# Redesigning a minibinder for ThiS

The target is the bacterial thiamine biosynthesis protein ThiS.

Target sequence: MPSVHLTRHLYTFFPHLEGQTIVVEASTAGEVVAALERLAPGIGFYICDERGRLRTHVNIFVGKQMIRDRKGLTDAVAADDEVHILQALSGG

Starting binder sequence: LSPRERRELARARAREPIEIILREARKDGNELFQFFAQNIADALDDYVETGDKKYVKDLIDTTLDEFEAVVEDKEPKIAKNLKILLALFKKMQ

Computed backbone of the complex, before any changes:
Amino acid sequence: MPSVHLTRHLYTFFPHLEGQTIVVEASTAGEVVAALERLAPGIGFYICDERGRLRTHVNIFVGKQMIRDRKGLTDAVAADDEVHILQALSGG
Amino acid sequence: LSPRERRELARARAREPIEIILREARKDGNELFQFFAQNIADALDDYVETGDKKYVKDLIDTTLDEFEAVVEDKEPKIAKNLKILLALFKKMQ
Repeated sequence: MPSVHLTRHLYTFFPHLEGQTIVVEASTAGEVVAALERLAPGIGFYICDERGRLRTHVNIFVGKQMIRDRKGLTDAVAADDEVHILQALSGG
Repeated sequence: LSPRERRELARARAREPIEIILREARKDGNELFQFFAQNIADALDDYVETGDKKYVKDLIDTTLDEFEAVVEDKEPKIAKNLKILLALFKKMQ
């Protein structure tokens, strides 16, 4: 099951996720987000917009590589992958 | 020095560590650490303009956390230069 790492800003809104290893049943970036939503209801809106597209200031990395499909989130995730969900600084 | 000039000096001192991180990440095809280095540079620009170091601090802390969670042993130059950036940030008032 892939592991998920979240930017510090998300822990401000979902503090119960802080300090634990997050492991989810998922095979795509979109399934990772859906699994996170089940663990922490409401987190999906901080990651994706109302159309399910990755928000402009949010990036998802599978291992060392940024996902390519920000709209469909179809990028593959293997069971041994580390997934990073990070925010860019928007005002810079 | 004025307060803005002090912030500009801090940004100037961070230039080499950021460039080293970018160079090493590009060699490895590591888009994650390319993202971190670019974001730190952007956050320093914001710090120079606003005087608020919250974003720089949060970003550097986040980058160190992600580094420890990913692979520490395989990226020694990146780890060293992230720690240099943290030390520079702690000196910024």

Every structure here is computer-generated, and every effect on binding is predicted from those structures rather than measured.

## Tryptophan in place of Glu31

Problem: The starting binder is our first template, the design to beat. Its Glu31, in helix 2, hydrogen-bonds to the backbone of target Lys64 and Met66 and rests against Gln65. Is predicted binding diminished with tryptophan in its place?

Solution: Yes, greatly. The candidate has no reliable bound position, possibly because the bulky ring cannot fit so near the target's backbone.

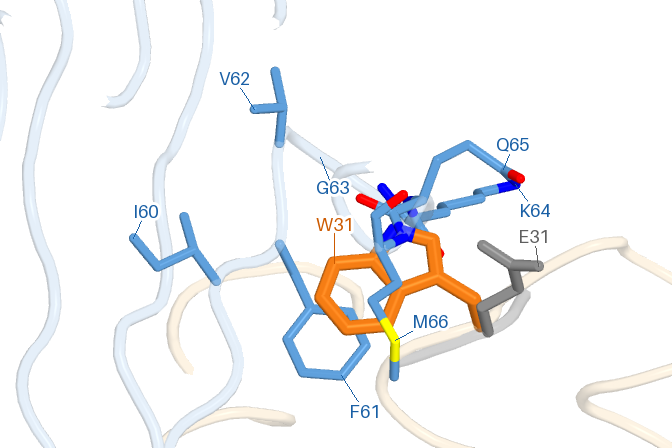
Tryptophan (orange) in place of Glu31 (gray), overlaid on the template's pose, with target residues Ile60 to Met66 in blue. The close-ups each come from a single predicted structure, whose polar contacts are dashed; the text follows the consensus of the predictions, so the two can differ.

## Threonine in place of Leu32

Problem: Binder Leu32 nestles against target Phe61, Lys64 and His84, and shares a backbone hydrogen bond with Lys64. Is threonine here predicted to strengthen or weaken binding?

Solution: It is predicted to weaken it sharply, and no convincing complex forms. Threonine is probably a poor match for a patch suited to leucine's shape and hydrophobic surface.

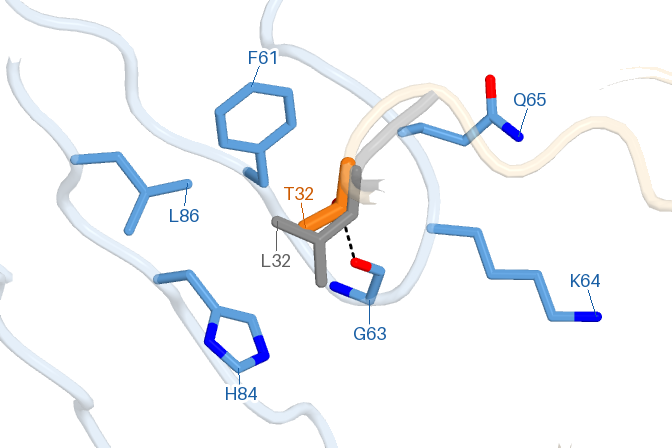
Threonine in place of Leu32, with target Phe61, Lys64, His84 and Leu86.

## Alanine in place of Phe35

Problem: Phe35, in the binder's helix 2, touches target Asn59, Phe61, Leu86 and Ala88. How does a candidate with alanine here stack up against the template?

Solution: It comes out ahead on predicted binding and becomes the template. Ala35 touches only target Phe61, but binder Glu31, Leu59 and Thr62 gain contacts with target Phe61, Leu89 and Arg8, respectively. Binder Tyr55 leaves target Leu89, and binder Glu66 loses its hydrogen bond to target His84. Removing the ring may let the helices settle more comfortably.

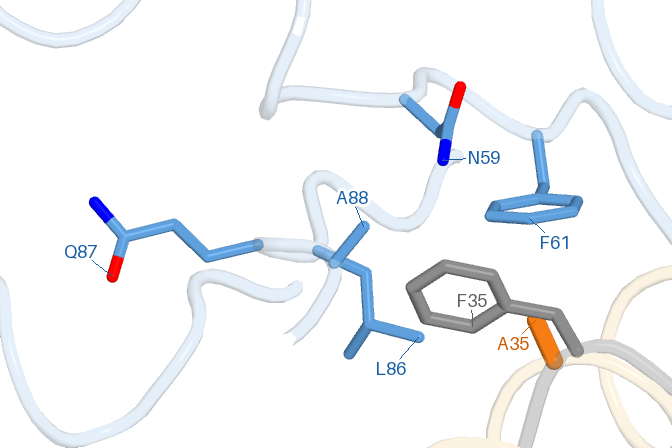
Alanine in place of Phe35, with target Asn59, Phe61, Leu86 and Ala88.

## Glutamine in place of Glu31

Problem: In this template, Glu31 forms a salt bridge with target Arg68, touches Phe61 and Met66, and retains its hydrogen bonds. Would glutamine tighten or loosen the grip on the target?

Solution: The modelled grip loosens greatly. Glutamine keeps the hydrogen bonds and touches target Phe61 and Gln65, but the salt bridge disappears. Contacts also shift around target Arg8 and Leu89. Since the two side chains are similar in size, the lost charge is the likeliest cause.

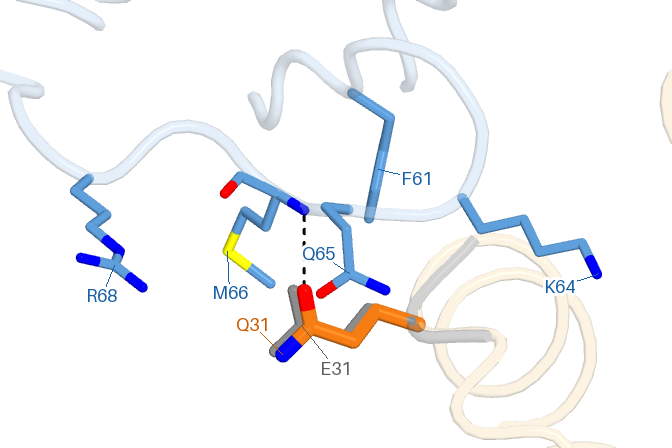
Glutamine in place of Glu31, with target Phe61, Gln65, Met66 and Arg68.

## Isoleucine in place of Asn30

Problem: Binder Asn30, in the loop before helix 2, leans on target Lys64. Is predicted binding diminished with isoleucine here?

Solution: Yes, severely, and the binder's placement becomes uncertain. Asparagine often stabilizes turns and helix starts, a role that branched, nonpolar isoleucine may be unable to fill.

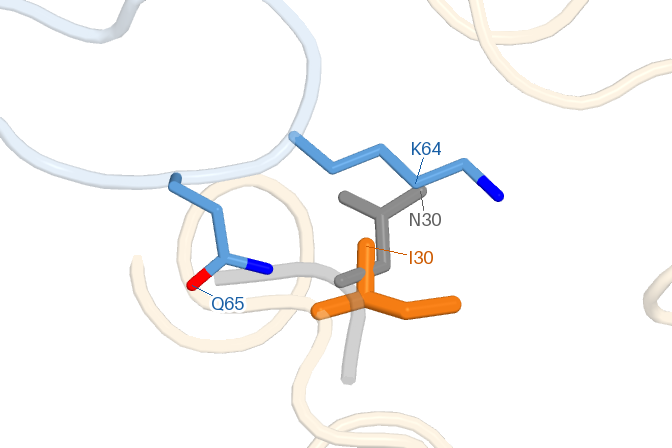
Isoleucine in place of Asn30, with target Lys64 and Gln65.

## Leucine in place of Ala35

Problem: The template's Ala35 touches only target Phe61. Is leucine here expected to strengthen or weaken binding?

Solution: It is expected to weaken it substantially, with no dependable bound arrangement. Alanine now outperforms both phenylalanine and leucine, suggesting that room is limited.

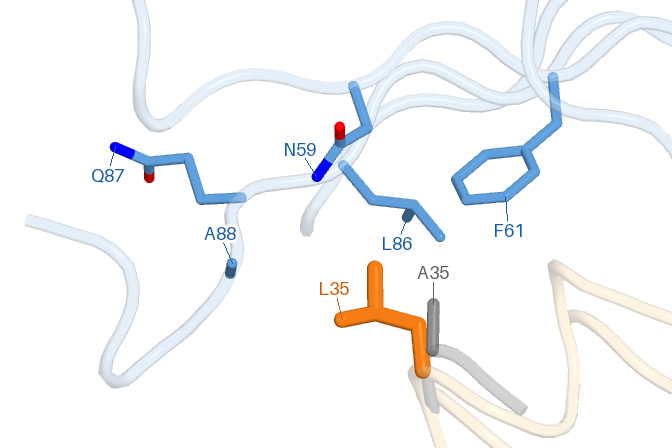
Leucine in place of Ala35, with target Asn59, Phe61, Leu86 and Ala88.

## Glutamate in place of Ile40

Problem: Ile40, in the binder's helix 2, makes no lasting contact with the target. How does glutamate here compare with the template?

Solution: It falls behind in predicted binding. Glu40 only grazes target Leu89. Binder Asp46 gains a hydrogen bond to target Ser90, among other new contacts, but binder Phe36, Leu59 and Thr62 lose their hold on target Leu86, Leu89 and Arg8. The charge may disturb how the helices pack.

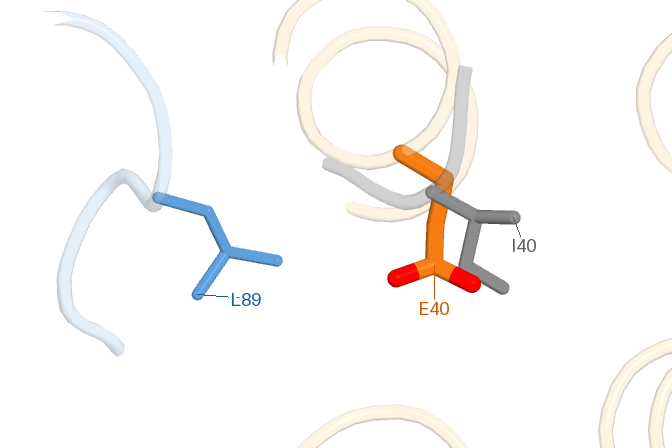
Glutamate in place of Ile40, with target Leu89.

## Leucine in place of Asp42

Problem: Binder Asp42, also in helix 2, just brushes target Leu89. Would leucine tighten or loosen the grip?

Solution: The predicted grip is far looser. Pairing two leucines sounds attractive, but no trustworthy complex emerges, and the old contact is too slight to explain the loss.

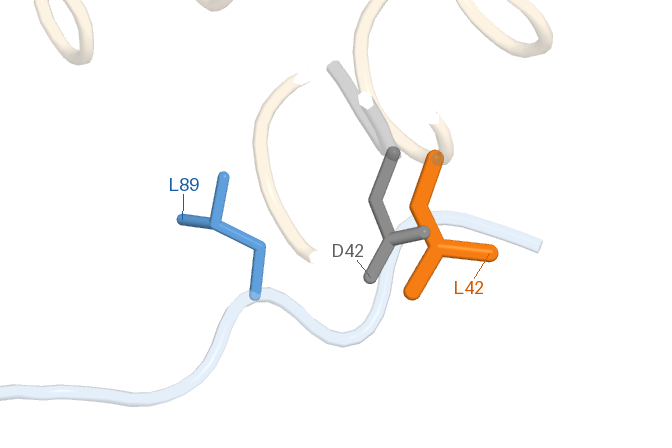
Leucine in place of Asp42, overlaid on the template's pose, with target Leu89.

## Valine in place of Leu59

Problem: Leu59, in the binder's helix 3, lies against target Leu89. Is computed binding diminished with valine here?

Solution: Yes, it is diminished. Val59 has no consistent target contact, although binder Glu31 gains one with target Gln65. Valine is probably too short to reach target Leu89.

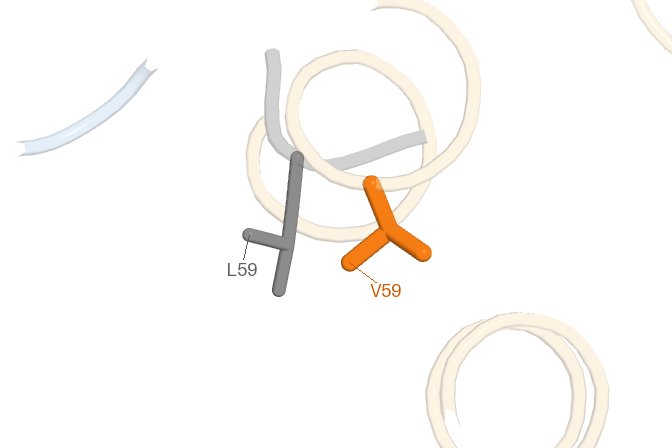
Valine in place of Leu59, with the template overlaid on the new pose and no target residue close enough to draw.

## Serine in place of Asn30

Problem: Back in the binder's loop, Asn30 contacts target Lys64. Is serine predicted to strengthen or weaken binding?

Solution: It is predicted to weaken it greatly. Serine still touches target Lys64, and binder Asp58 gains a contact with target Arg8, so the contacts do not explain the drop. Asparagine's particular geometry may help shape the loop.

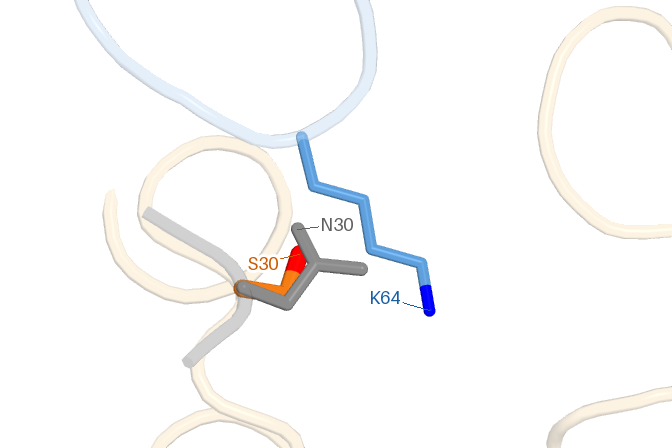
Serine in place of Asn30, with target Lys64.

## Glutamine in place of Leu32

Problem: Binder Leu32 sits against target Phe61, Lys64 and His84. How does a glutamine candidate stack up against the template?

Solution: It lands far behind on predicted binding, without a well-defined docking position. Burying a polar amide beside target Phe61 is likely costly.

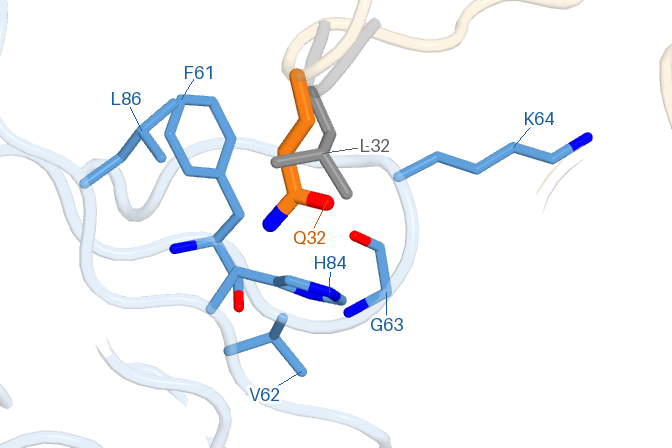
Glutamine in place of Leu32, overlaid on the template's pose, with target Phe61, Lys64, His84 and Leu86.

## Glutamine in place of Asn30

Problem: Glutamine would keep the amide of binder Asn30, beside target Lys64, on a side chain one carbon longer. Would that tighten or loosen the grip?

Solution: The computed grip loosens sharply, and no credible complex results. An amide alone appears insufficient, perhaps because its distance from the backbone matters.

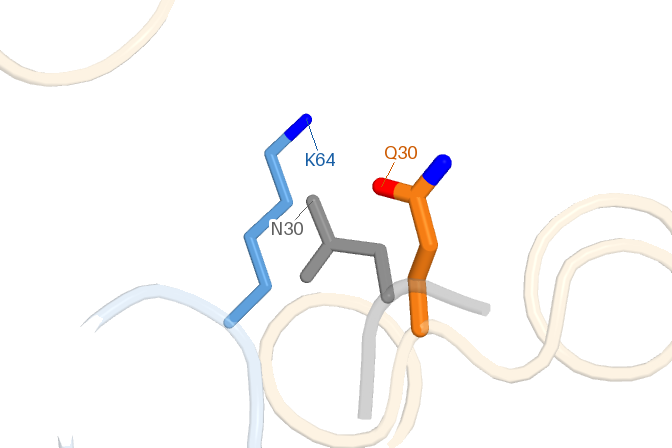
Glutamine in place of Asn30, with target Lys64.

## Phenylalanine in place of Glu31

Problem: Binder Glu31 pairs with target Arg68 and bonds to the backbone of Lys64 and Met66. Is predicted binding diminished with phenylalanine here?

Solution: Yes, by a wide margin, and the binder cannot be placed with confidence. Like tryptophan, phenylalanine adds bulk and removes a charge that seems important.

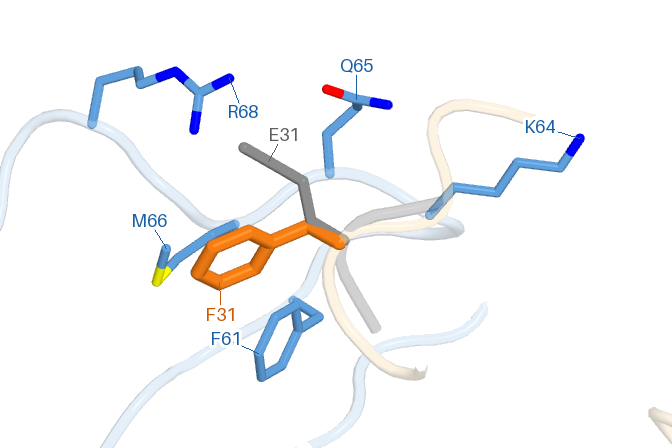
Phenylalanine in place of Glu31, overlaid on the template's pose, with target Lys64, Met66 and Arg68.

## Aspartate in place of Glu68

Problem: Glu68, in the binder's helix 3, has no persistent target contact. Is the shorter aspartate predicted to strengthen or weaken binding?

Solution: It is predicted to strengthen it, and Asp68 joins Ala35 in the template. Aspartate makes no persistent contact in this candidate either, so the contacts leave the gain unexplained.

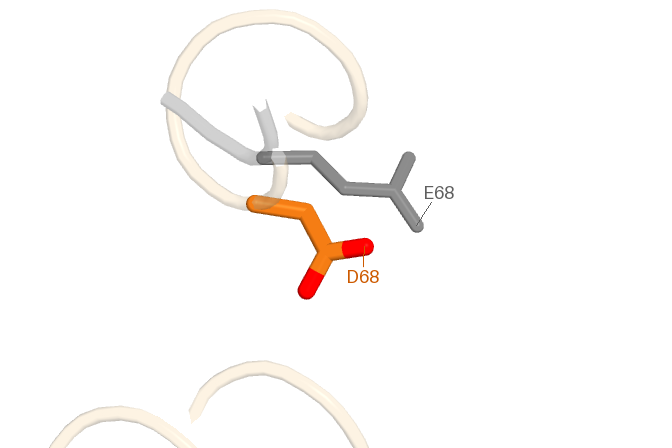
Aspartate in place of Glu68, with no target residue near enough to show.

## Leucine in place of Ala43

Problem: Ala43, in the binder's helix 2, scarcely reaches target Leu89. How does leucine here measure up against the template?

Solution: It is far ahead on predicted binding, and the change is carried forward. Leu43 presses against target Leu89 and Ser90, while binder Asp58 and Asp46 gain contacts with those residues, respectively. Binder Glu31 and Leu32 give up packing against target Phe61 and Lys64, and binder Asn39 loses a hydrogen bond to target Gln87. Better hydrophobic coverage of target Leu89 probably outweighs these losses.

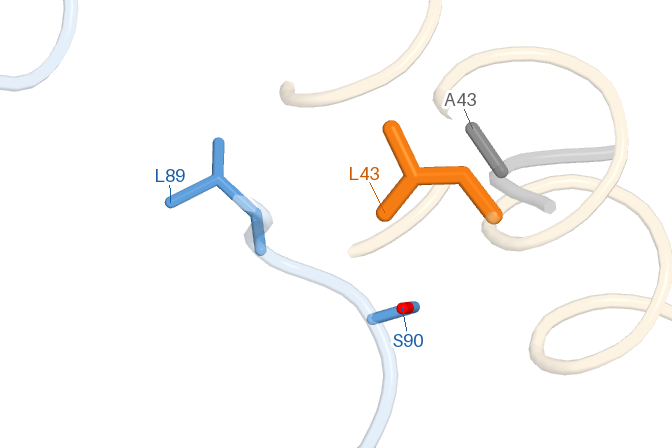
Leucine in place of Ala43, with target Leu89 and Ser90.

## Tyrosine in place of Glu31

Problem: The updated template's Glu31 still bonds to target Lys64, Met66 and Arg68, and touches Gln65. Would tyrosine tighten or loosen the grip?

Solution: The predicted grip loosens greatly, leaving no reliable bound structure. Tyrosine's hydroxyl can form hydrogen bonds, but apparently cannot stand in for a negative charge.

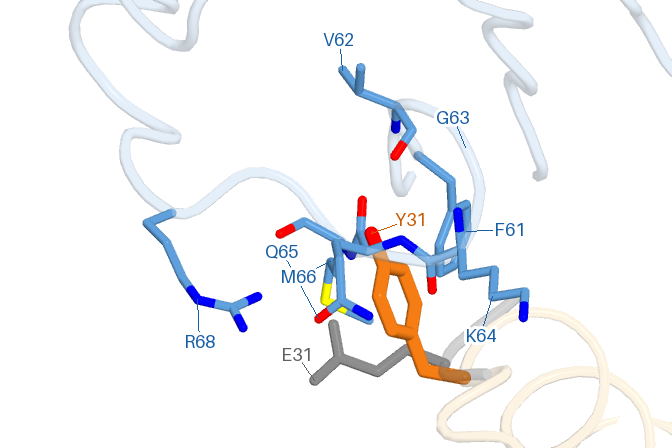
Tyrosine in place of Glu31, overlaid on the template's pose, with target Lys64, Gln65, Met66 and Arg68.

## Phenylalanine in place of Leu32

Problem: Binder Leu32 now touches target Phe61, His84 and Leu86 and keeps its backbone hydrogen bond with Lys64. Is modelled binding diminished with phenylalanine here?

Solution: Yes, greatly. The ring touches the same patch, but the backbone bond is gone. Binder Phe36 also loses target Leu86, and binder Asp46 trades packing for a hydrogen bond at target Ser90. The larger side chain may wedge the backbones apart.

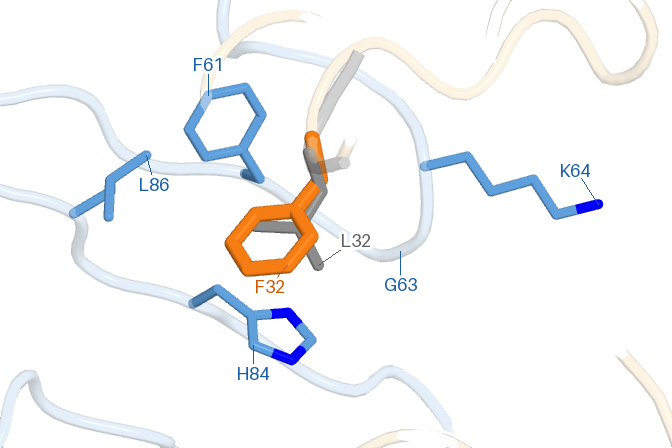
Phenylalanine in place of Leu32, with target Phe61, Lys64, His84 and Leu86.

## The resulting design

The best design has alanine in place of Phe35, leucine in place of Ala43 and aspartate in place of Glu68. Its predicted binding is far better than the starting binder's, and its interface is modelled with confidence.

Final sequence: LSPRERRELARARAREPIEIILREARKDGNELFQAFAQNIADLLDDYVETGDKKYVKDLIDTTLDEFDAVVEDKEPKIAKNLKILLALFKKMQ

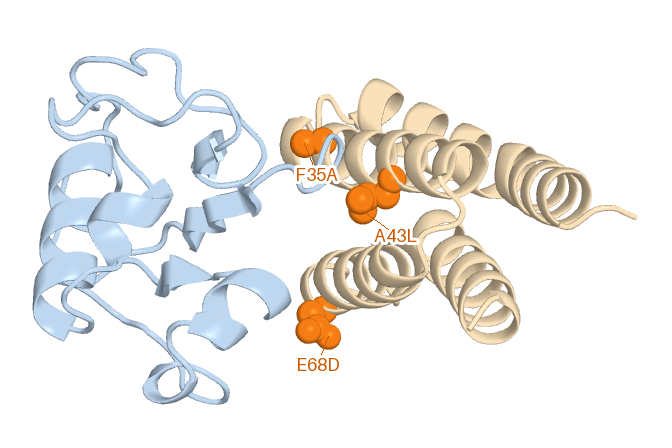
The whole final complex, with the target pale blue, the binder pale orange and the changed side chains as orange spheres.

## What ThiS wants from a binder

The predictions favor keeping binder Asn30, Glu31 and Leu32 against the target loop around Lys64. Asparagine probably shapes the binder's own loop, glutamate supplies a charge for target Arg68, and leucine fits target Phe61, His84 and Leu86 while preserving backbone pairing.

Farther along the binder, they favor a small alanine at 35, facing target Phe61, and a hydrophobic leucine at 43, covering target Leu89 and Ser90. Aspartate is preferred at 68. In the final model, binder Asp65 and Asp68 both form salt bridges with target Arg8, although the Asp68 bridge is not seen when that change first appears.

The predictions argue against aromatic or neutral residues at binder position 31, polar or larger residues at 32, bulk at 35, and replacing Asn30 even with close relatives. They also favor retaining binder Ile40, Asp42 and Leu59, where the changes tried are costly despite modest or absent direct contact with the target.